# Side chain by side chain: a nanobody against a Bacillus subtilis HMA domain

The target is the HMA domain of the cadmium, zinc and cobalt-transporting ATPase from Bacillus subtilis.

Target sequence: VKQEYVLDGLDCSNCARKIENGVKGIKGINGCAVNFAASTLTVSADGKEEQWVTNKVEKKVKSIDPHVT

Starting nanobody, numbered sequentially along the chain: QVQLQESGGGLVQPGGSLRLSCAASGFTFSDYLMSWVRQAPEKGLEWVSTISRKGDHTYYKDSVKGRFTVSRDNAKNTLYLQMNSLKPEDAAQYYCARPRFLLYNLGGHDYDLRGQGTQVTVSS

Backbone model:
Amino acid sequence: VKQEYVLDGLDCSNCARKIENGVKGIKGINGCAVNFAASTLTVSADGKEEQWVTNKVEKKVKSIDPHVT
Amino acid sequence: QVQLQESGGGLVQPGGSLRLSCAASGFTFSDYLMSWVRQAPEKGLEWVSTISRKGDHTYYKDSVKGRFTVSRDNAKNTLYLQMNSLKPEDAAQYYCARPRFLLYNLGGHDYDLRGQGTQVTVSS
Repeated sequence: VKQEYVLDGLDCSNCARKIENGVKGIKGINGCAVNFAASTLTVSADGKEEQWVTNKVEKKVKSIDPHVT
Repeated sequence: QVQLQESGGGLVQPGGSLRLSCAASGFTFSDYLMSWVRQAPEKGLEWVSTISRKGDHTYYKDSVKGRFTVSRDNAKNTLYLQMNSLKPEDAAQYYCARPRFLLYNLGGHDYDLRGQGTQVTVSS
């Protein structure tokens, strides 16, 4: 599945880089990219359900920047 | 009570404009991303647009980019959709919707609140 999430409240390019790297590290994630200007995160996870991906990504994002929703 | 109420729909000719409003009550409006979705007869819900909590980022379905503008006024608890250059394919019941999850998936339909909708009809 391929998902695009809003990273509302993302105001730091370092935080964007940490989020991208952290999400790439989740087992089962094939790839991801943060677009800092648009405040979005694109995630690919072949063979995974949408809700599984959302749960994993949300936990990772909050652990890196609790400001982001 | 928690509520969303849409207004501003109507009949317009192709190329015309409408401005939709959505009044929110019973919750802290400024804490939520908000979306516009629409539904034509015998079709599923279709995502149209999403706006960030502060209104500083806006997102659109490709087919409405450049024609529709989403905005919000957090002091008035109101969400807006300015629709210009309307086409027959834009005719639908339009709803404002509040995403269920903290992390919002663009184009998703997982909303925990939406209003009754307002009808947009485009005819020549």

Every structure here is a computed model and every binding outcome a prediction, not a measurement.

## Step 1: Tyr104Phe + Asn105Leu

In the binder's CDR3 loop, Tyr104 makes a backbone hydrogen bond with target Val6. Asn105 rests against target Gln3 and Tyr5 and bonds to the Glu4 backbone.

Relative to the start, these replacements make a better predicted binder, which becomes the template for further changes. Phe104 keeps the backbone bond and also packs against Val6, while Leu105 trades the Glu4 bond for contact with target Glu50. Extra nonpolar packing probably helps, though neither replacement can be credited alone.

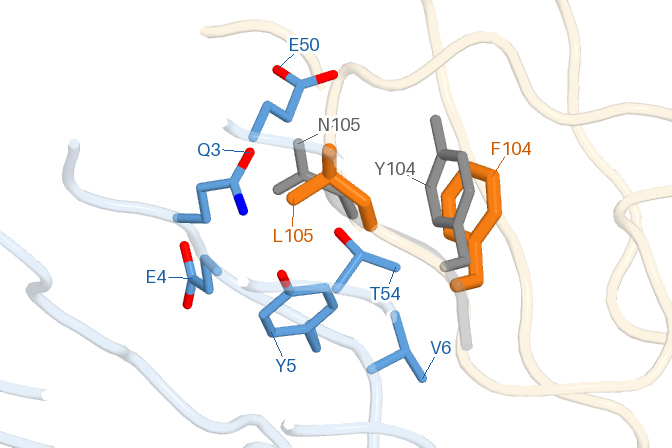
Tyr104Phe + Asn105Leu near target Gln3, Tyr5, Val6 and Glu50, with old side chains gray, new ones orange and target residues blue. In every panel, a dashed line is a polar contact in that particular model; the text counts only contacts that most of the models share.

## Step 2: His57Leu + Leu103Gln + Phe104His + Leu105Tyr

His57, in CDR2, lies against target Ala38 and Ser39. Leu103 covers target Tyr5, Val57 and Glu58, while Phe104 and Leu105 line the target's Gln3 to Val6 strand.

The predicted effect is much weaker binding, so the template stays. Leu57 only grazes Ser39, and CDR3 slips by one residue: Gln103 and Tyr105 take over the backbone bonds to target Val6 and Glu4 from positions 104 and 106. Losing hydrophobic anchors may allow the slip.

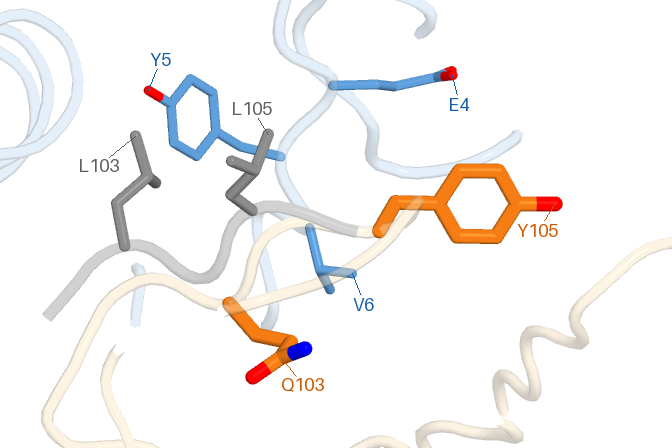
Leu103Gln + Leu105Tyr near target Glu4, Tyr5 and Val6, with the old binder overlaid on the new pose.

## Step 3: Asp31Asn + Asp110Asn

Neither Asp31 in CDR1 nor Asp110 in CDR3 has a lasting contact with the target.

Removing their charges is predicted to reduce affinity, and the pair is dropped. The asparagines also stay off the target. Binder His57 gains a bond to the target's Ala37 backbone and Arg53 loses one to target Thr69, which does not clearly explain the result.

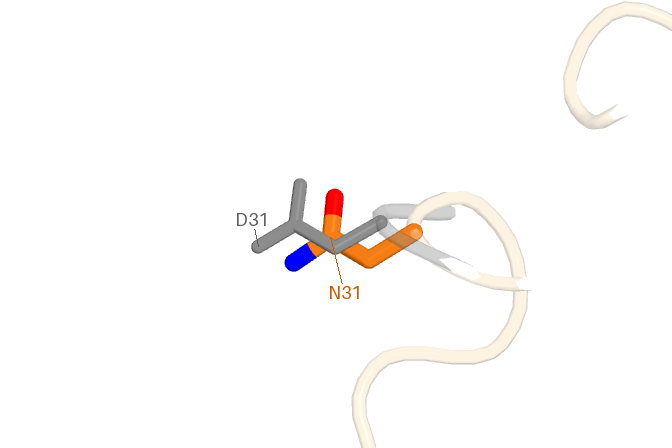
Asp31Asn, with no target residue close enough to draw.

## Step 4: Ser52Arg + Arg53Met + Tyr59Thr + Leu102Arg

In CDR2, Ser52 brushes target Asp8, while Arg53 holds it through a salt bridge and hydrogen bonds. Tyr59 covers target Val6 and Thr40, and CDR3's Leu102 skims target Glu58 and Thr69.

In short, binding is expected to be far worse, and the template stands. The binder cannot be placed reliably, so its new contacts are unknown. Losing the salt bridge and aromatic packing together is a plausible cause.

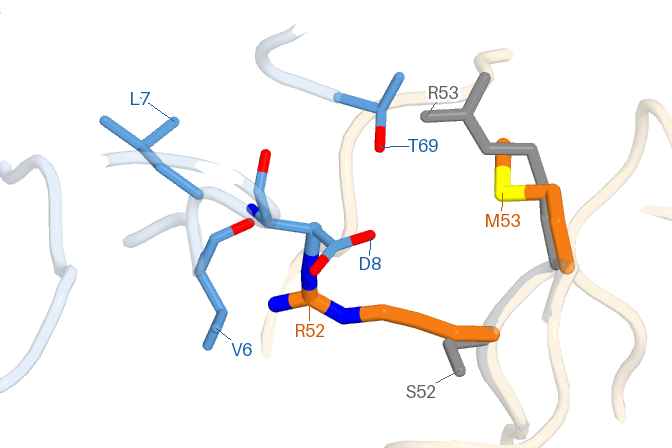
Ser52Arg + Arg53Met near target Val6, Asp8 and Thr69, with the old binder overlaid on the new pose.

## Step 5: Pro99Ala + Leu102Ala + His109Gly + Asp110Asn

Among these CDR3 residues, only Leu102 reaches the target, lightly, at Glu58 and Thr69.

With all four introduced, the predicted verdict is improvement, giving a new template. Ala102 makes the same faint contacts and the others still have no steady ones, so the interface offers no explanation. The loop's own shape or flexibility may matter.

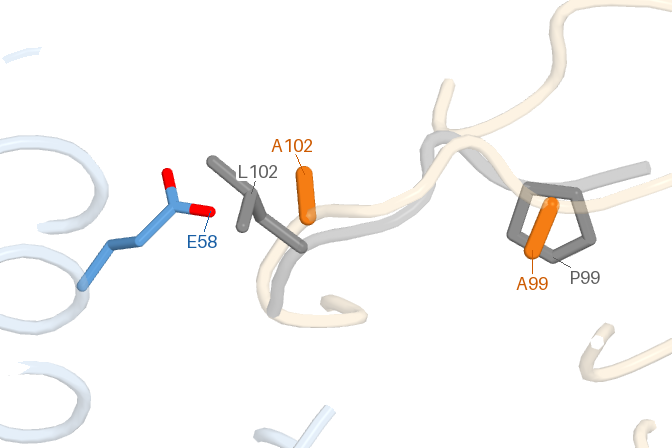
Pro99Ala + Leu102Ala, shown with target Glu58.

## Step 6: Ser52Asn + Gly109Asp

Binder Ser52 only just reaches target Asp8, and Gly109 has no steady partner.

Compared with the template, this pair makes a better binder in the model, and both are carried forward. Asn52 packs against Asp8 and hydrogen-bonds to it, while Asp109 stays off the target. Binder Arg53 loses its packing on Asp8, but binder Asp56 no longer holds a like charge nearby. A better environment for that carboxylate may explain the gain.

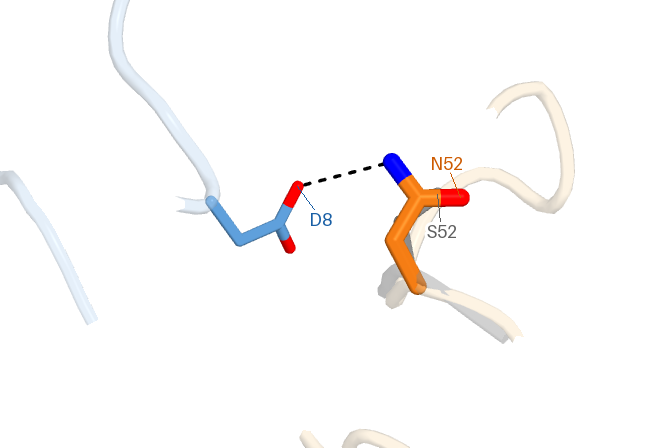
Ser52Asn beside target Asp8.

## Step 7: Leu105Arg + Leu106Lys

Leu105 sits against target Gln3, Tyr5 and Glu50. Leu106 covers target Glu4 and Val6 and pairs with the Glu4 backbone.

The expected effect is weaker binding, so both leucines stay. Arg105 forms a salt bridge with Glu50 and Lys106 with Glu4, but position 106 loses Val6. Exposed salt bridges compete with water and may not repay the lost hydrophobic contact.

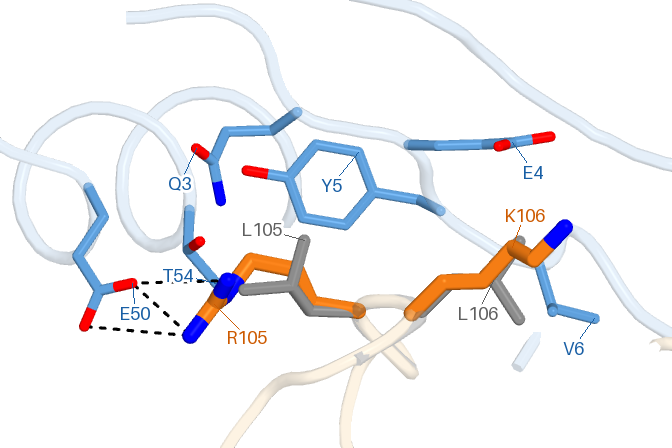
Leu105Arg + Leu106Lys near target Glu4, Tyr5, Val6 and Glu50.

## Step 8: Asn52Ser + Ala102Leu

Asn52 bonds to target Asp8, and Ala102 grazes target Glu58 and Thr69.

Restoring both starting residues is modelled as affinity-reducing, and the template is unchanged. Leu102 packs against Glu58, but Ser52 loses the hydrogen bond, binder Asp56 again approaches Asp8, and binder Leu33 leaves target Val6. Either replacement could be responsible.

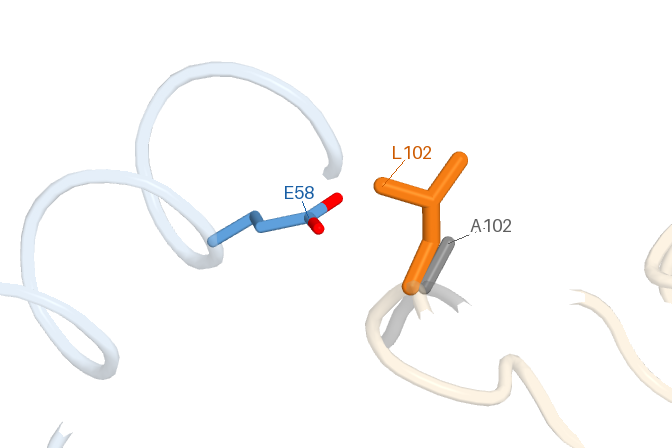
Ala102Leu beside target Glu58.

## Step 9: Phe104Tyr + Leu105Arg

Phe104 holds target Val6 through backbone pairing and packing, while Leu105 meets target Gln3, Tyr5 and Glu50.

The short version is no predicted change, so the template remains. Tyr104 keeps both Val6 contacts. Arg105 preserves the leucine's packing and adds a Gln3 hydrogen bond and a Glu50 salt bridge. Its tolerance here suggests that Lys106 is the costlier part of step 7.

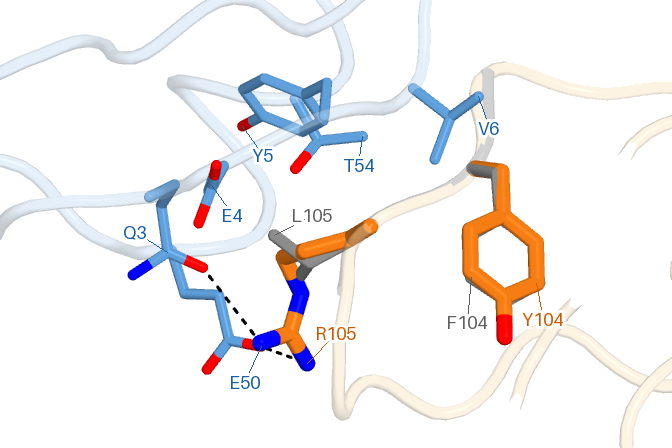
Phe104Tyr + Leu105Arg near target Gln3, Tyr5, Val6 and Glu50.

## Step 10: Phe104Tyr + Leu106Glu

Phe104 and Leu106 pair with the backbones of target Val6 and Glu4 respectively, and both pack against Val6.

With these replacements, the computed verdict is severe impairment, and they are discarded. The binder shifts: Tyr104 takes over the Glu4 bond, Glu106 merely brushes target Glu50, and His57 leaves target Ala38 and Ser39. Since step 9 tolerates Tyr104, the likelier culprit is Glu106, which Glu4 would repel.

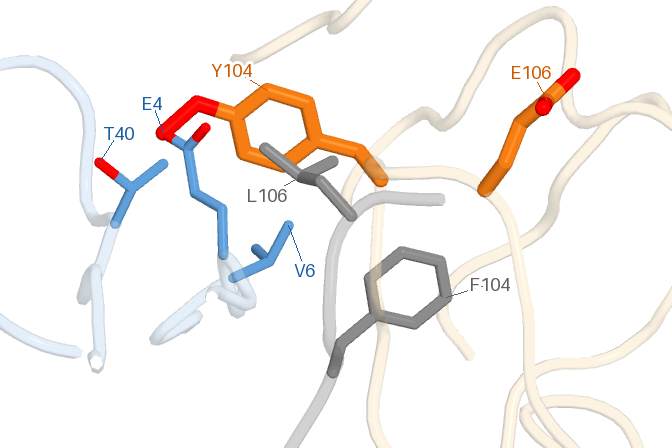
Phe104Tyr + Leu106Glu near target Glu4, Val6 and Thr40, with the old binder overlaid on the new pose.

## Step 11: Leu103Ile + Leu105Gly

Both leucines touch target Tyr5. Leu103 also reaches target Val57 and Glu58, and Leu105 reaches target Gln3 and Glu50.

Against the template, this is a far poorer predicted binder and is not kept. Ile103 leaves Val57 for target Val61, Val68 and Thr69, while Gly105 hardly meets the target. Glycine has no side chain to pack and loosens the backbone, which may account for much of the loss.

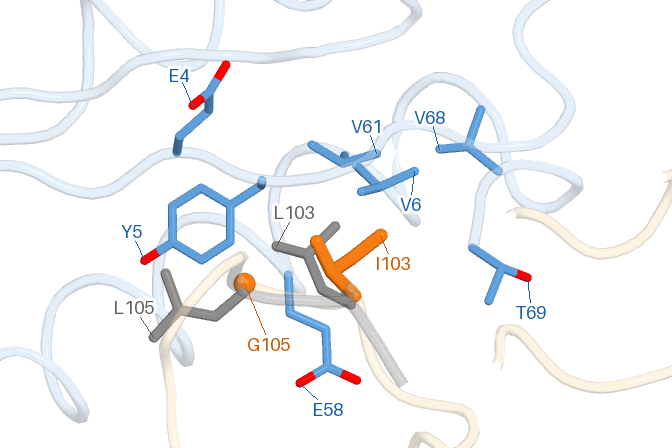
Leu103Ile + Leu105Gly near target Tyr5, Glu58, Val61, Val68 and Thr69.

## Step 12: Asn52Ser + Ala102Leu + Phe104Tyr + Leu106Glu

Asn52 bonds to target Asp8, Ala102 skims target Glu58 and Thr69, and Phe104 and Leu106 pair with the target strand.

Binding is predicted to become much weaker, and the template holds. Ser52 loses its bond and the pose moves, with Leu102 taking Leu103's place on target Tyr5 and Val57. Tyr104 slides to target Gln3 and Glu50, and Glu106 has no steady contact, again suggesting that this acidic surface rejects it.

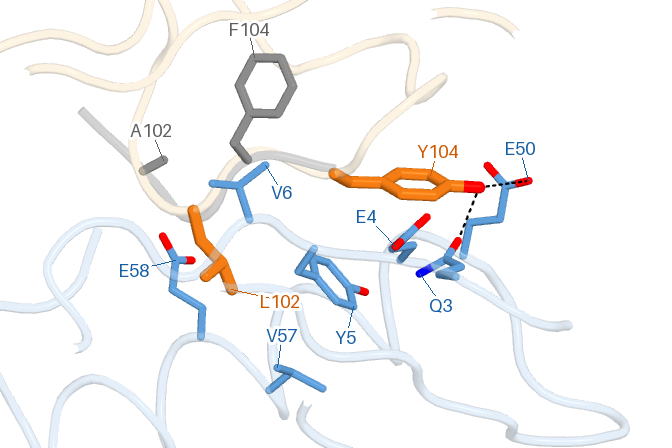
Ala102Leu + Phe104Tyr near target Gln3, Tyr5, Glu50 and Val57.

## Step 13: His57Arg + Leu103Tyr + Phe104Ile + Leu105Val

His57 rests on target Ala38 and Ser39. The three CDR3 residues cover target Tyr5 and Val6, extending to Val57 and Glu50.

This set is predicted to cut affinity sharply and is dropped. Arg57 adds hydrogen bonds to target Ala37 and Ser39, and Ile104 keeps Val6. However, Tyr103 exchanges Val57 for target Thr54 and Thr69, and Val105 loses Glu50. A poorer fit around Tyr5 may outweigh the added bonds.

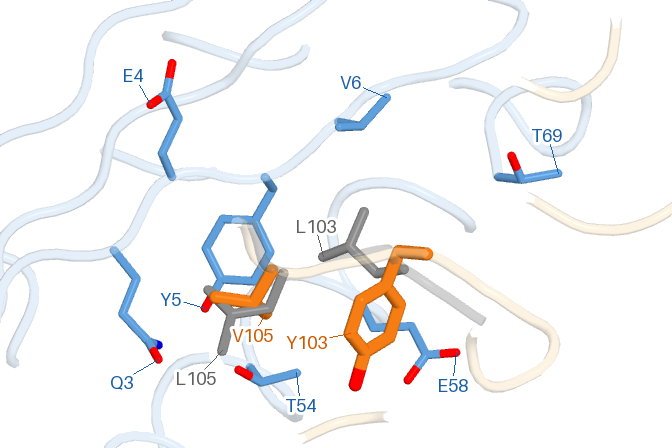
Leu103Tyr + Leu105Val near target Gln3, Tyr5, Thr54, Glu58 and Thr69.

## Step 14: Asn52Ser + Arg100Lys + Ala102Gly + Leu103Ile

Asn52 engages target Asp8, while Arg100 has no steady partner. Ala102 grazes target Glu58 and Thr69, and Leu103 covers target Tyr5, Val57 and Glu58.

In brief, modelled binding is about the same, and the template stays. Ile103 keeps Tyr5 and Glu58, the Gly102 backbone bonds to Thr69, and Lys100 remains off the target. Ser52 loses the Asp8 bond, so that bond appears dispensable in this combination.

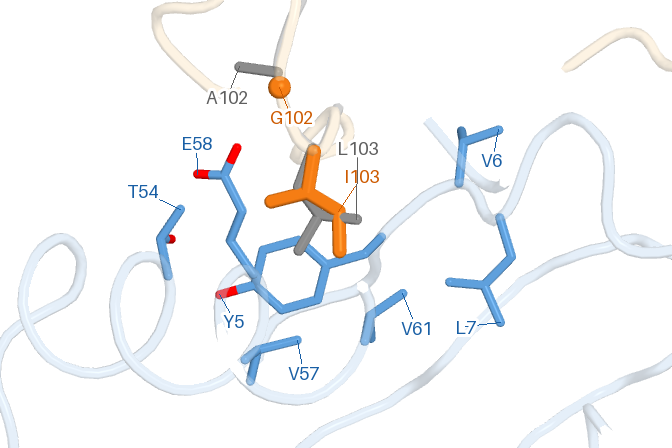
Ala102Gly + Leu103Ile near target Tyr5, Val57 and Glu58.

## Step 15: Thr28Pro + Phe104Tyr + Leu106Glu + Asp109Gly

Thr28 in CDR1 and Asp109 in CDR3 lack lasting contacts, whereas Phe104 and Leu106 hold target Val6 and Glu4.

If these go in, the modelled verdict is heavy impairment, so none is kept. Tyr104 moves to target Gln3, Tyr5 and Glu50, and the other three have no steady contacts. As in steps 10 and 12, position 106 loses its backbone pairing, plausibly through charge repulsion.

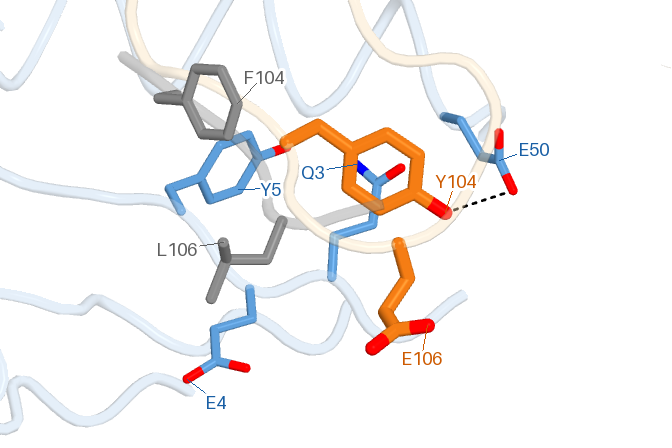
Phe104Tyr + Leu106Glu near target Gln3, Glu4, Tyr5 and Glu50, with the old binder overlaid on the new pose.

## Step 16: Ala102Gly + Leu103Ile

Ala102 lightly meets target Glu58 and Thr69, and Leu103 lies against target Tyr5, Val57 and Glu58.

The pair makes a predicted binder about equivalent to the template, which is retained. Gly102 remains marginal, and Ile103 loses Val57 but keeps Tyr5 and Glu58. Isoleucine therefore seems acceptable, pointing to Gly105 as the main problem in step 11.

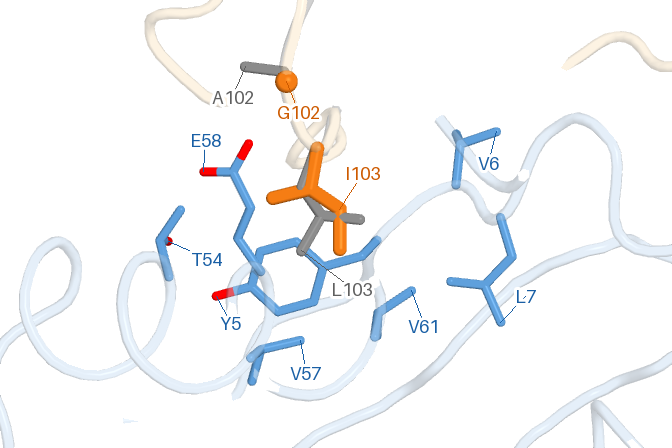
Ala102Gly + Leu103Ile with target Tyr5, Val57, Glu58 and Val61.

## What this target wants from a binder

The best design is the template from step 6, carrying Ser52Asn + Pro99Ala + Leu102Ala + Tyr104Phe + Asn105Leu + His109Asp + Asp110Asn. It is predicted to bind far better than the start, with a confidently modelled interface.

Final sequence: QVQLQESGGGLVQPGGSLRLSCAASGFTFSDYLMSWVRQAPEKGLEWVSTINRKGDHTYYKDSVKGRFTVSRDNAKNTLYLQMNSLKPEDAAQYYCARARFALFLLGGDNYDLRGQGTQVTVSS

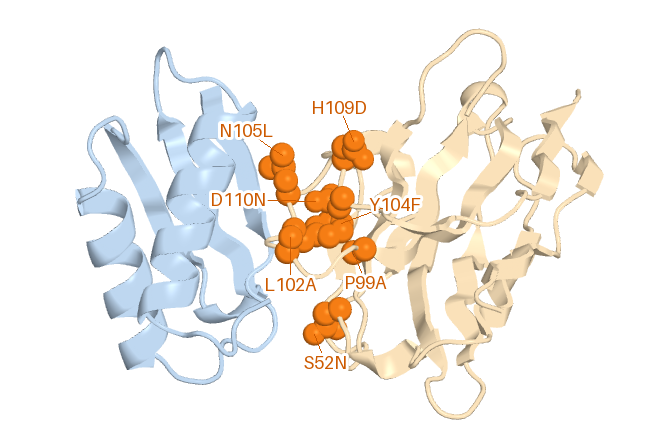
The final complex, with the target pale blue, the binder pale orange and side chains that differ from the start as orange spheres.

The predictions favor a CDR3 that runs along the target strand, with binder positions 104 and 106 bonded to the backbones of target Val6 and Glu4. Largely nonpolar side chains support this pairing: leucine or isoleucine at 103, phenylalanine or tyrosine at 104, and leucine at 106. Position 105 does best with leucine or arginine, both long enough to cover target Tyr5 and reach Glu50.

Around target Asp8, the favored design is polar, with binder Arg53 supplying a salt bridge and Asn52 a possibly helpful hydrogen bond. Binder Leu33 and Tyr59 add packing on target Val6, and His57 covers target Ala38 and Ser39.

The predictions disfavor combinations that put a charge at binder position 106, especially glutamate, shrink 105, or remove Arg53 and Tyr59 together. Extra salt bridges and hydrogen bonds do not appear to make up for poorer packing along the strand.